# Substitutions in a Nanobody Against a Knr4/Smi1-Like Domain

Target, a Knr4/Smi1-like domain-containing protein from Streptomyces (possibly one domain of it): MSIEFETTGPGADAALLAAFEGRTGLRIPVACRQLLHRHNGGELPSNFLDTPTGRDVGVGVTEMLGVDTGDDCDIEVRLRELRGRAPDWFLPLFDAECGNVVGVSVSDSDEGRVYFWDHEREGTGRAVVEVADTLDAFMESLRPVDDWDDEDN

Starting binder, a nanobody (VHH): QVQLVESGGGLVQAGGSLRLSCAASGRLSRSGGMAWFRQAPGKEREFVAAVDFQGKTNYADSVKGRFTISRDNAKNTVFLQMNSLKPEDTAVYYCAADDYYNYDSDEDDYDYWGQGTQVTVSS

Computed backbone of the complex, before any changes:
């Protein structure tokens, strides 16, 4: 089921995305381009990512980043913050709780595959892990927070 | 659940070559790091080489220019081509892997380990 955004920026047109690619030297994967065209950033209604590898509990995915948003929820802002801290092929796309980031690979060998960057594991060889094969699979895997809280165990 | 099986070890004269292979089975992440470590008798295990899923490599200084690490992602297999072997390369060689993306030299960043294969370099 497609995720509906609770709030969203206007869509990013082709010229905006091309300017981003020119400034950064990165090629935006097709699935990301399509998503940014529909929603240039925004808040997610179903935002709970089930247990990434190496965590006991899930994490909240708080916001989608956009291009040239004018605020901190901006892909280029996050790229600059993560320079030297995340792999060069990691394109940030979502903020998560506690300074964590979800991004996609811009590498030719696995373009569009979705990764979690764990802020608490920064500086180790265990900060980056795959969480979905595709952006669509990632978006479909997110669950509402209230389902998480409805655990009797 | 993840099993790593090394092969290709043996006895070789100094100056010779060997090629080690390590096949991973089970539910190993395709983007995880793969590496070789080695341990000589009475010594601590030491890093040899690592490779990420895109082919980016990291080598111990003692093997640079002589050893080449590579991987076949379709087969979840990592290789170590060892040329110009020296008696000090004699050790048990261990394949290591992890689910996280990395290619670093810290053995604590690898959860899965093979049983090892002996390499002996005679003078």
């Amino acid at each position: 089921m497609s995720i509906e955004f609770e709030t969203t920026g206007p869509g990013a047109d082709a010229a905006l995305l091309a300017a981003f690619e020119g400034r950064t030297g990165l090629r935006i994967p097709v699935a990301c381009r399509q998503l940014l065209h529909r929603h240039n950033g925004g808040e997610l209604p179903s935002n709970f990512l089930d247990t990434p590898t190496g965590r006991d509990v899930g994490v909240g995915v708080t916001e989608m980043l956009g291009v040239d948003t004018g605020d901190d929820c901006d892909i280029e802002v996050r790229l600059r913050e993560l320079r030297g801290r995340a792999p060069d092929w990691f394109l940030p796309l979502f903020d998560a709780e506690c300074g964590n980031v979800v991004g996609v690979s811009v590498s030719d060998s696995d373009e569009g595959r979705v990764y979690f960057w764990d802020h608490e594991r920064e500086g180790t060889g265990r900060a980056v892990v795959e969480v979905a094969d595709t952006l669509d699979a990632f978006m479909e895997s997110l669950r509402p927070v209230d389902d998480w809280d409805d655990e009797d165990n | 659940q993840v099993q790593l099986v090394e092969s290709g070890g043996g006895l070789v004269q100094a100056g010779g070559s060997l090629r080690l292979s390590c096949a991973a089975s089970g539910r190993l992440s395709r983007s995880g790091g793969m590496a070789w470590f080695r341990q000589a008798p009475g010594k601590e295990r030491e890093f040899v080489a690592a490779v990420d899923f895109q082919g980016k490599t990291n080598y111990a200084d003692s093997v640079k220019g002589r050893f080449t690490i590579s991987r076949d992602n379709a087969k979840n297999t990592v290789f170590l081509q060892m040329n110009s072997l020296k008696p000090e390369d004699t050790a048990v060689y261990y394949c290591a892997a992890d689910d996280y993306y990395n290619y670093d030299s810290d053995e604590d960043d690898y959860d899965y380990w093979g049983q090892g294969t002996q390499v002996t370099v005679s003078s």

Both chains are numbered sequentially, so nanobody positions do not follow an antibody scheme. The structures and binding effects here are computed, a model's reasonable guesses and not measurements.

The modelled site on the target joins strand residues S105, R113, Y115, V128, V129 and E130 to loop residues around T53, P87 to W89, S107 to D110, and R121 to R126. It offers an aromatic patch at W89, a small hydrophobic strip at V128 and V129, and charges of both signs.

In the starting design, binder CDR1 residues R30 and S31 lie near target R113, Y115 and E130. CDR2 residues F53 and Q54 cover target W89. The long CDR3 supplies Y100 and Y101, which pack along the strip, N102 and D109, which hydrogen-bond to the backbone of target G125, and D98 and D111, which form salt bridges with target R126.

## D104G

Problem: I would be grateful to learn whether the D104G candidate, a single CDR3 substitution in the starting design, is expected to keep, gain or lose binding to the target.

Solution: It is likely to lose binding, and the starting design stays the best so far. D104 only grazes target G125, and the model finds no dependable placement for the glycine version. Glycine removes both a charge and a side chain, but so slight a contact does not explain the decline.

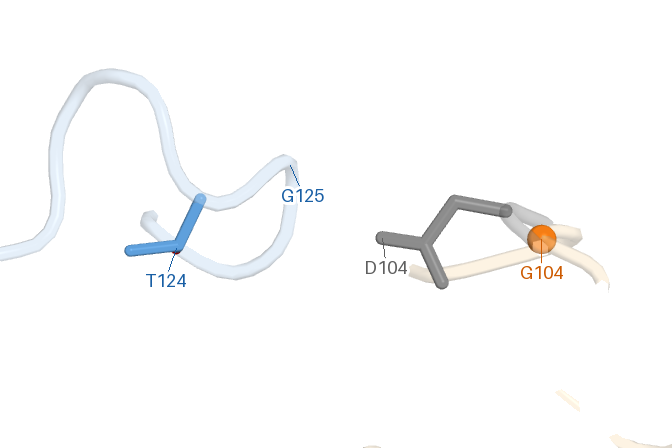
Close-up of D104G near target T124 and G125, with the old side chain in gray, the new one in orange and target residues in blue. The close-ups each come from a single predicted structure, whose polar contacts are dashed; the text follows the consensus of the predictions, so the two can differ.

## Q54I/Y101D

Problem: I'm tempted to drop Q54I/Y101D, which pairs a CDR2 and a CDR3 substitution, from the panel. Would that mean missing a better binder?

Solution: No, drop it; predicted binding declines sharply from the starting design, which is kept. Q54 packs against target W89 and S107 and hydrogen-bonds with S107. Y101 packs on P87, W89 and V128 and pairs backbone to backbone with V128. The variant's own contacts cannot be read reliably. Y101D probably hurts by putting a charge where an aromatic ring met largely hydrophobic residues, though the pair does not separate the two effects.

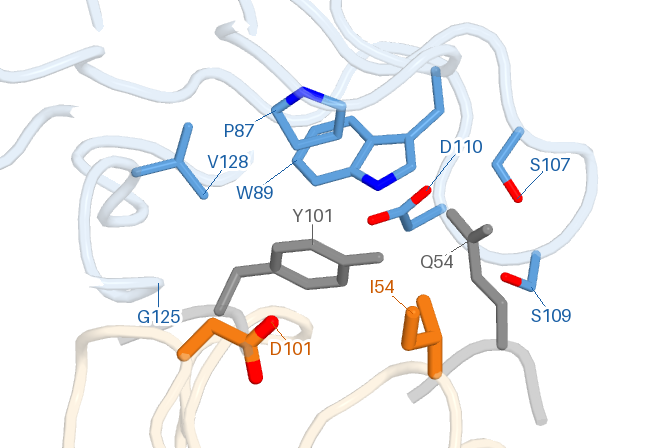
Close-up of Y101D and Q54I, with target P87, W89, S107 and V128 among the residues drawn.

## Q54E/Y100F

Problem: Judge the Q54E/Y100F candidate, again one CDR2 and one CDR3 substitution: does predicted binding to the target drop?

Solution: Yes, it drops a long way, and the starting design remains the reference. Y100 packs on target T53, R126 and V129, and its side chain hydrogen-bonds to the backbone of T53. Phenylalanine keeps the ring but lacks the hydroxyl, so it cannot replace that bond, which may be part of the loss. Q54E also puts a negative charge where a neutral side chain met W89 and S107, and the blame cannot be divided.

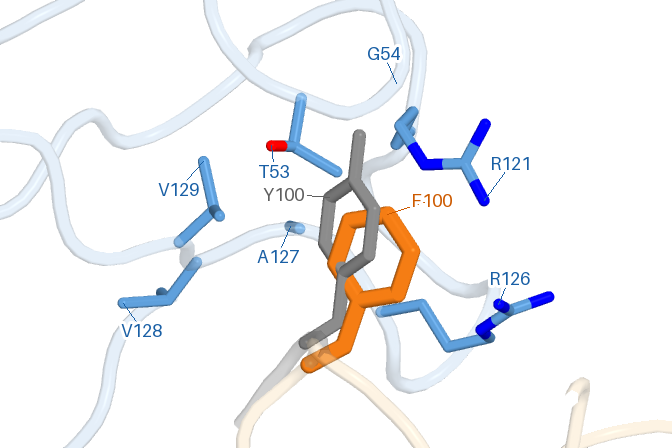
Close-up of Y100F, with target T53, R121, R126 and V129 among the residues drawn.

## F53G/Q54I

Problem: Assume F53G/Q54I, two neighbouring CDR2 substitutions, were introduced. Is binding to the target predicted to drop?

Solution: Yes, it is predicted to drop heavily, so neither substitution is carried forward. F53 packs on target W89 and D110, beside Q54 with its contacts to W89 and S107. Glycine has no side chain to cover W89, which is a likely reason for the fall. Isoleucine's share remains unknown, as no trustworthy pose emerges.

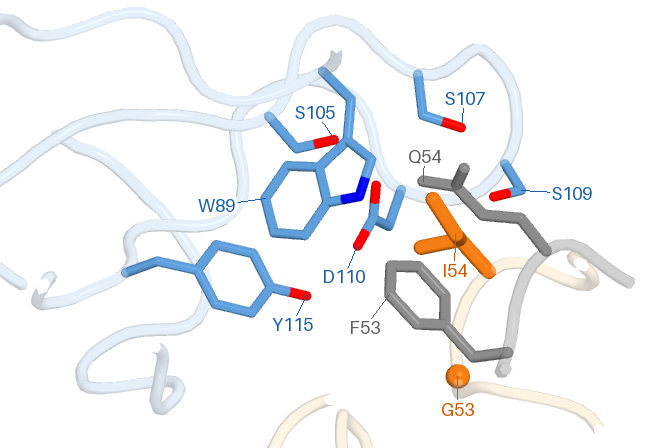
Close-up of Q54I and F53G, with target W89, S107, S109 and D110 among the residues drawn.

## R30E/Y100T

Problem: What verdict would you give R30E/Y100T, a CDR1 and a CDR3 substitution, for binding the target?

Solution: Unfavourable; predicted binding goes far down, and the starting design is still the best. R30 sits close to target R113, a like charge, but forms a salt bridge with target D133. Glutamate cannot keep that bridge. Y100T replaces a large aromatic with a small side chain, probably too small to cover T53, R126 and V129 as tyrosine does. Which change costs more is unresolved.

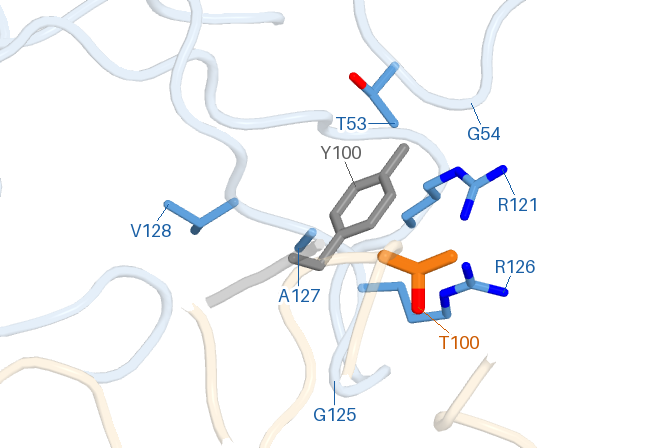
Close-up of Y100T laid onto the earlier design's pose, with target T53, R121, R126 and V128 among the residues drawn.

## S31G/Q54I

Problem: I would be grateful to learn whether the S31G/Q54I candidate, a CDR1 and a CDR2 substitution, is expected to keep, gain or lose binding to the target.

Solution: It is likely to gain binding, and both substitutions are carried forward in the best design so far. The contacts do not explain why. S31 hydrogen-bonds with target Y115 and E130, whereas G31 merely brushes them, and I54 touches W89, S107 and S109 only lightly. R30 loses its salt bridge with D133, while binder D99 now packs on T53. Still, Q54I can evidently belong to an improved design, which shifts suspicion towards its earlier partners, Y101D and F53G.

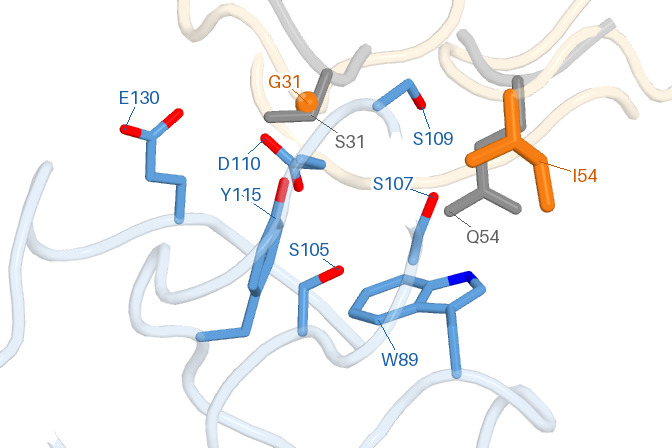
Close-up of Q54I and S31G, with target W89, S107, Y115 and E130 among the residues drawn.

## S29G/D98P

Problem: I'm tempted to drop S29G/D98P, a CDR1 and a CDR3 substitution, from the panel. Would that mean missing a better binder?

Solution: No, drop it; predicted binding falls far below that of the S31G/Q54I design. There, S29 hydrogen-bonds with target E130 and D98 forms a salt bridge with target R126. Glycine and proline can supply neither contact through their side chains, which may explain some of the loss. The two are not tested apart.

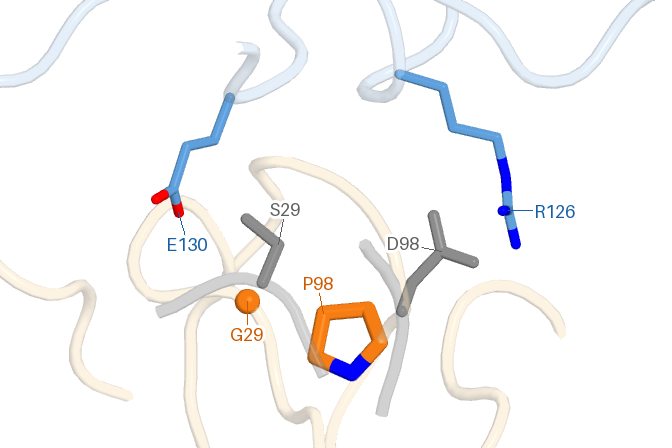
Close-up of S29G and D98P near target R126 and E130.

## Y100A/Y101R

Problem: Judge the Y100A/Y101R candidate, two adjacent CDR3 substitutions: does predicted binding to the target drop?

Solution: Yes, it drops severely, and the best design so far is unchanged. Y100 now packs on target T53, R126, V128 and V129 and hydrogen-bonds with R121 as well as the T53 backbone. Y101 still covers P87, W89 and V128. The candidate removes both aromatic rings at once, a plausible reason for the fall, though the cost of each is hidden.

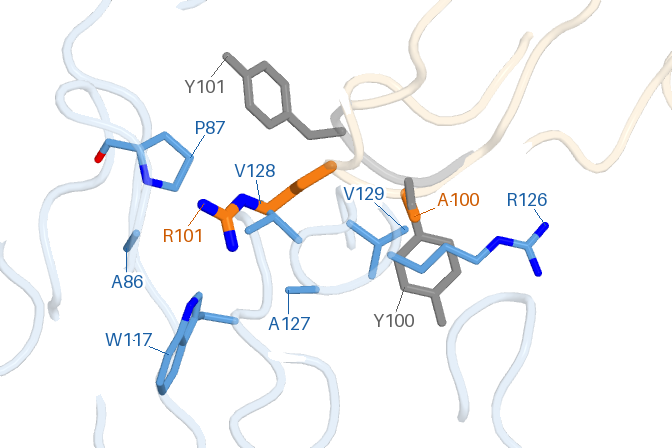
Close-up of Y101R and Y100A laid onto the earlier design's pose, with target P87, R126, V128 and V129 among the residues drawn.

## S29H/D99L

Problem: Assume S29H/D99L, a CDR1 and a CDR3 substitution, were introduced. Is binding to the target predicted to drop?

Solution: Yes, it is predicted to drop by a large margin, and S29 and D99 both stay. S29 hydrogen-bonds with target E130, and D99 packs on target T53. Histidine is bulkier than serine, and leucine lacks aspartate's charge, but these two modest contacts do not account for so large a loss.

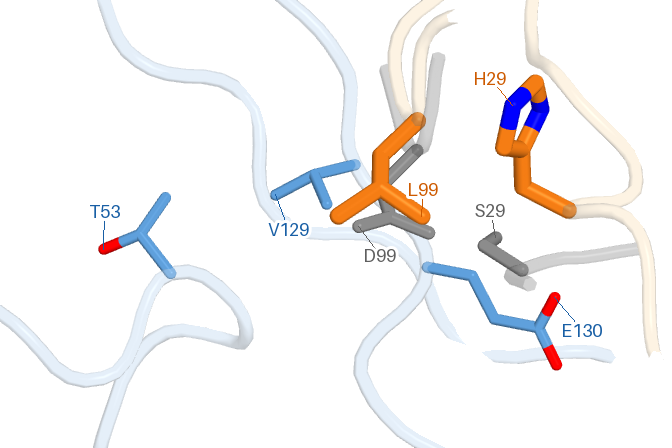
Close-up of D99L and S29H near target T53, V129 and E130.

## R30I/D109R

Problem: What verdict would you give R30I/D109R, a CDR1 and a CDR3 substitution, for binding the target?

Solution: Unfavourable; predicted binding goes sharply down, and neither change is kept. R30 packs on target R113 despite the like charge, and its backbone hydrogen-bonds to E130. The D109 side chain hydrogen-bonds to the backbone of G125. D109R swaps an acid for a base next to target R126, so repulsion is a likely contributor, with R30I's part unsettled.

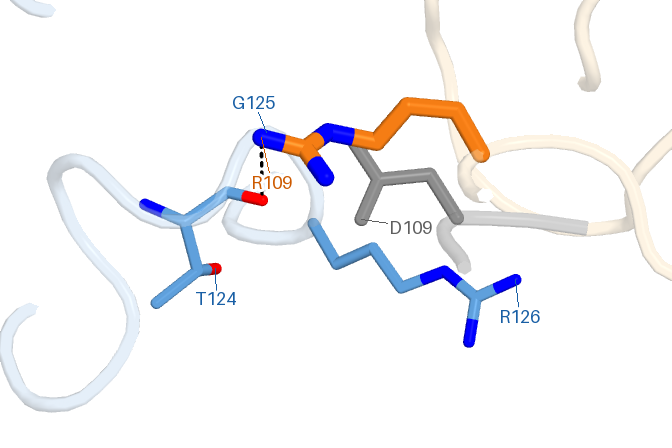
Close-up of D109R near target T124, G125 and R126.

## D108N/Y110M

Problem: I would be grateful to learn whether the D108N/Y110M candidate, with two CDR3 substitutions, is expected to keep, gain or lose binding to the target.

Solution: It is likely to lose a great deal of binding, so the S31G/Q54I design continues as the reference. D108 and Y110 each make only a faint contact with target R126. The changes remove a negative charge and an aromatic ring, yet such weak contacts leave the scale of the loss unexplained.

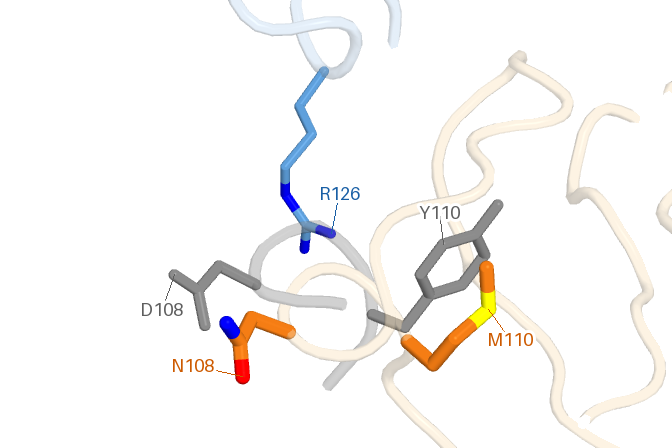
Close-up of Y110M and D108N near target R126.

## R30H/D111A

Problem: I'm tempted to drop R30H/D111A, a CDR1 and a CDR3 substitution, from the panel. Would that mean missing a better binder?

Solution: Yes, keep it; it is predicted to bind better, and both substitutions join the best design so far. H30 packs on target D110 and R113 and keeps the backbone hydrogen bond to E130. A111 gives up the salt bridge with R126, and S29 loses its hydrogen bond with E130, while F53 adds packing on S109. Easing the like-charge contact with R113 may help, but the pair is judged only as a whole.

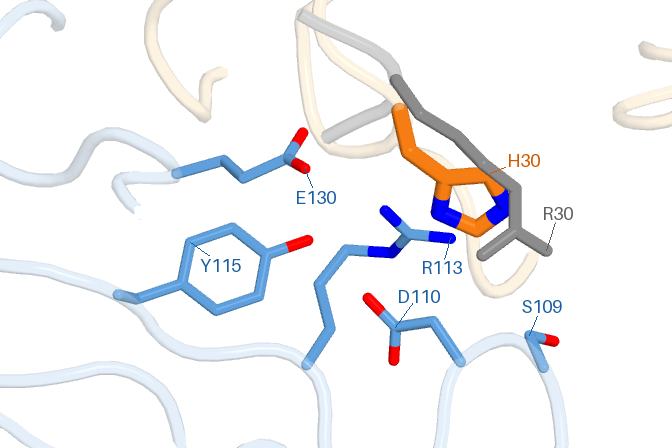
Close-up of R30H, with target D110, R113, Y115 and E130 among the residues drawn.

## H30R/F53R

Problem: Judge the H30R/F53R candidate, which restores the original CDR1 arginine and changes CDR2: does predicted binding to the target drop?

Solution: Yes, it drops dramatically, and H30 and F53 are retained. H30 packs on target D110 and R113, while F53 packs on W89, S109 and D110. F53R loses the aromatic ring facing W89, the likelier source of so large a fall, since R30 was present in earlier designs that held a confident pose. That remains an inference from a joint test.

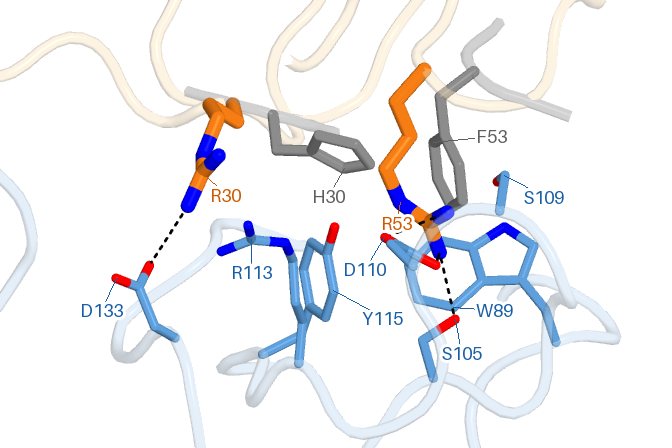
Close-up of F53R and H30R, with target W89, D110, R113 and D133 among the residues drawn.

## Y101D/D104G

Problem: Assume Y101D/D104G, two CDR3 substitutions, were introduced. Is binding to the target predicted to drop?

Solution: Yes, it is predicted to drop far, and the best design so far stands. Y101 packs on target P87, W89 and V128 and shares a backbone pairing with V128; D104 scarcely meets G125. D104G alone gave a smaller decline in the starting design, so Y101D probably accounts for much of this one, again by placing a charge in an aromatic's position.

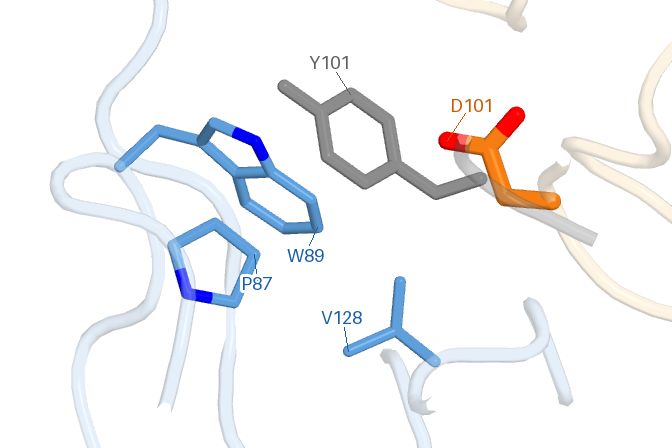
Close-up of Y101D near target P87, W89 and V128.

## D98S

Problem: What verdict would you give D98S, a single CDR3 substitution, for binding the target?

Solution: Favourable; predicted binding goes up, and D98S is carried forward. D98 forms a salt bridge with target R126, and S98 has no lasting contact with the target. Binder D109 now makes a salt bridge with R126 instead, so the acid at 98 appears replaceable. Because this substitution stands alone, the predicted gain belongs to it.

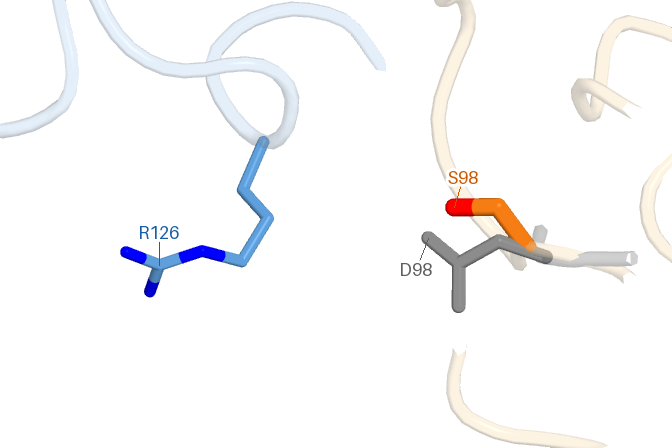
Close-up of D98S near target R126.

## S29K/I54T

Problem: I would be grateful to learn whether the S29K/I54T candidate, a CDR1 and a CDR2 substitution, is expected to keep, gain or lose binding to the target.

Solution: It is likely to gain binding, and both substitutions enter the best design so far. S29 and I54 had only glancing contacts. The K29 side chain hydrogen-bonds to the backbone of target E130, and T54 packs on W89. Elsewhere, H30 gains a hydrogen bond with D110, and F53 gains one from its backbone to S109. Lysine's positive charge plausibly suits the neighbourhood of acidic E130, but the gain is shared.

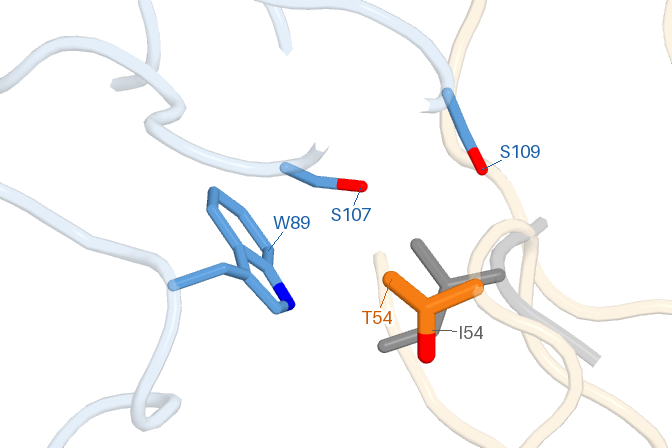
Close-up of I54T near target W89, S107 and S109.

## F53Q/D109A

Problem: I'm tempted to drop F53Q/D109A, a CDR2 and a CDR3 substitution, from the panel. Would that mean missing a better binder?

Solution: No, drop it; predicted binding declines steeply, and F53 and D109 stay. F53 packs on target W89, S109, D110 and Y115. D109 hydrogen-bonds to the backbone of G125 and forms the salt bridge with R126. Glutamine has no aromatic ring and alanine no charge, so both probably weaken the interface, in unknown proportion.

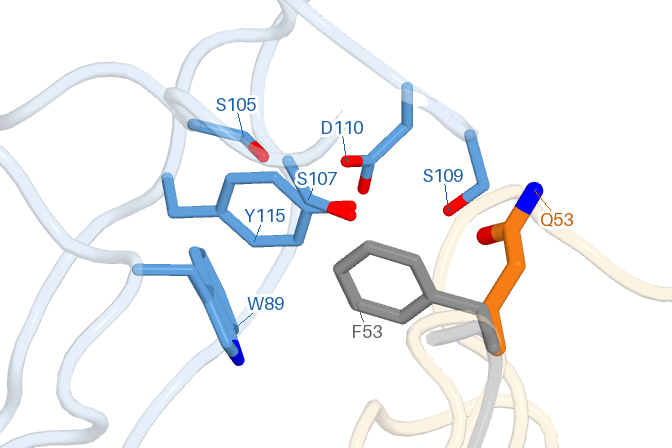
Close-up of F53Q, with target W89, S109, D110 and Y115 among the residues drawn.

## Y100S/D104E

Problem: Judge the Y100S/D104E candidate, with two CDR3 substitutions: does predicted binding to the target drop?

Solution: Yes, it drops greatly, and the best design so far is not displaced. Y100 packs on target T53, R126 and V129 and hydrogen-bonds with R121, while D104 just reaches G125. D104E preserves the charge, whereas Y100S discards a large aromatic, so Y100S is the likelier cause.

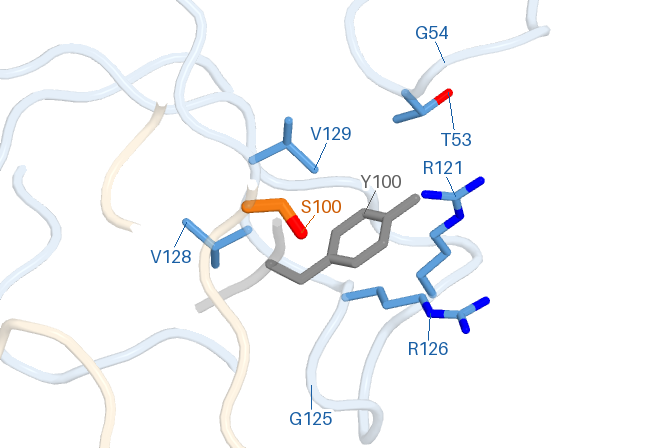
Close-up of Y100S, with target T53, R121, R126 and V129 among the residues drawn.

## The final design

The overall best is the design that took up S29K/I54T. Relative to the start it carries S29K, R30H, S31G, Q54T, D98S and D111A, and it is predicted to bind far better.

Final binder: QVQLVESGGGLVQAGGSLRLSCAASGRLKHGGGMAWFRQAPGKEREFVAAVDFTGKTNYADSVKGRFTISRDNAKNTVFLQMNSLKPEDTAVYYCAASDYYNYDSDEDDYAYWGQGTQVTVSS

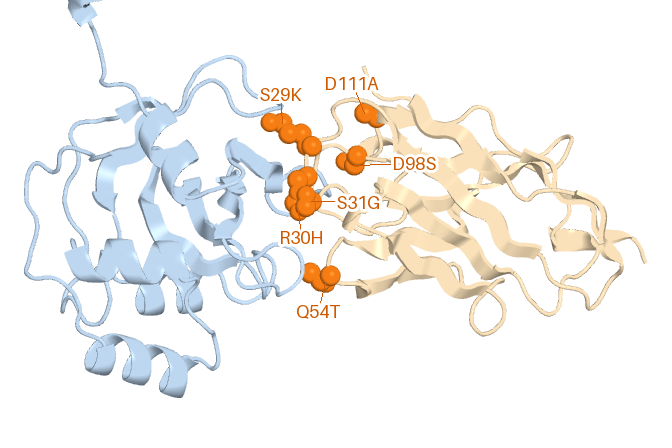
The whole final complex, with the target in pale blue, the binder in pale orange and the side chains that differ from the start as orange spheres.

## What this target wants from a binder

The predictions favor aromatic side chains at three binder positions. F53 covers target W89, and glycine, arginine and glutamine there all appear in failing pairs. Y101 lies against P87, W89 and V128, where aspartate and arginine fare badly. Y100 seems to need both ring and hydroxyl, since phenylalanine, threonine, alanine and serine all accompany large losses. None of these was tested alone, so the pattern is strong but not proof.

Near target G125 and R126, an acid at 109 looks valuable, and alanine or arginine there is best avoided. N102 also hydrogen-bonds to the G125 backbone, but it was never varied. More acids are not automatically better: D98S helps by itself, and D111A is tolerated alongside R30H. D104 is best left alone, since D104G is unfavourable even singly.

In CDR1, the favored choices are lysine at 29, near E130, and histidine at 30, between D110 and R113. Glycine at 31 is acceptable in the company tested. Position 54 is more forgiving: isoleucine occurs in both failing and improved designs, and the final threonine rests on W89. The safest plan, on these predictions, is to hold F53, Y100, Y101 and D109 fixed and explore around them.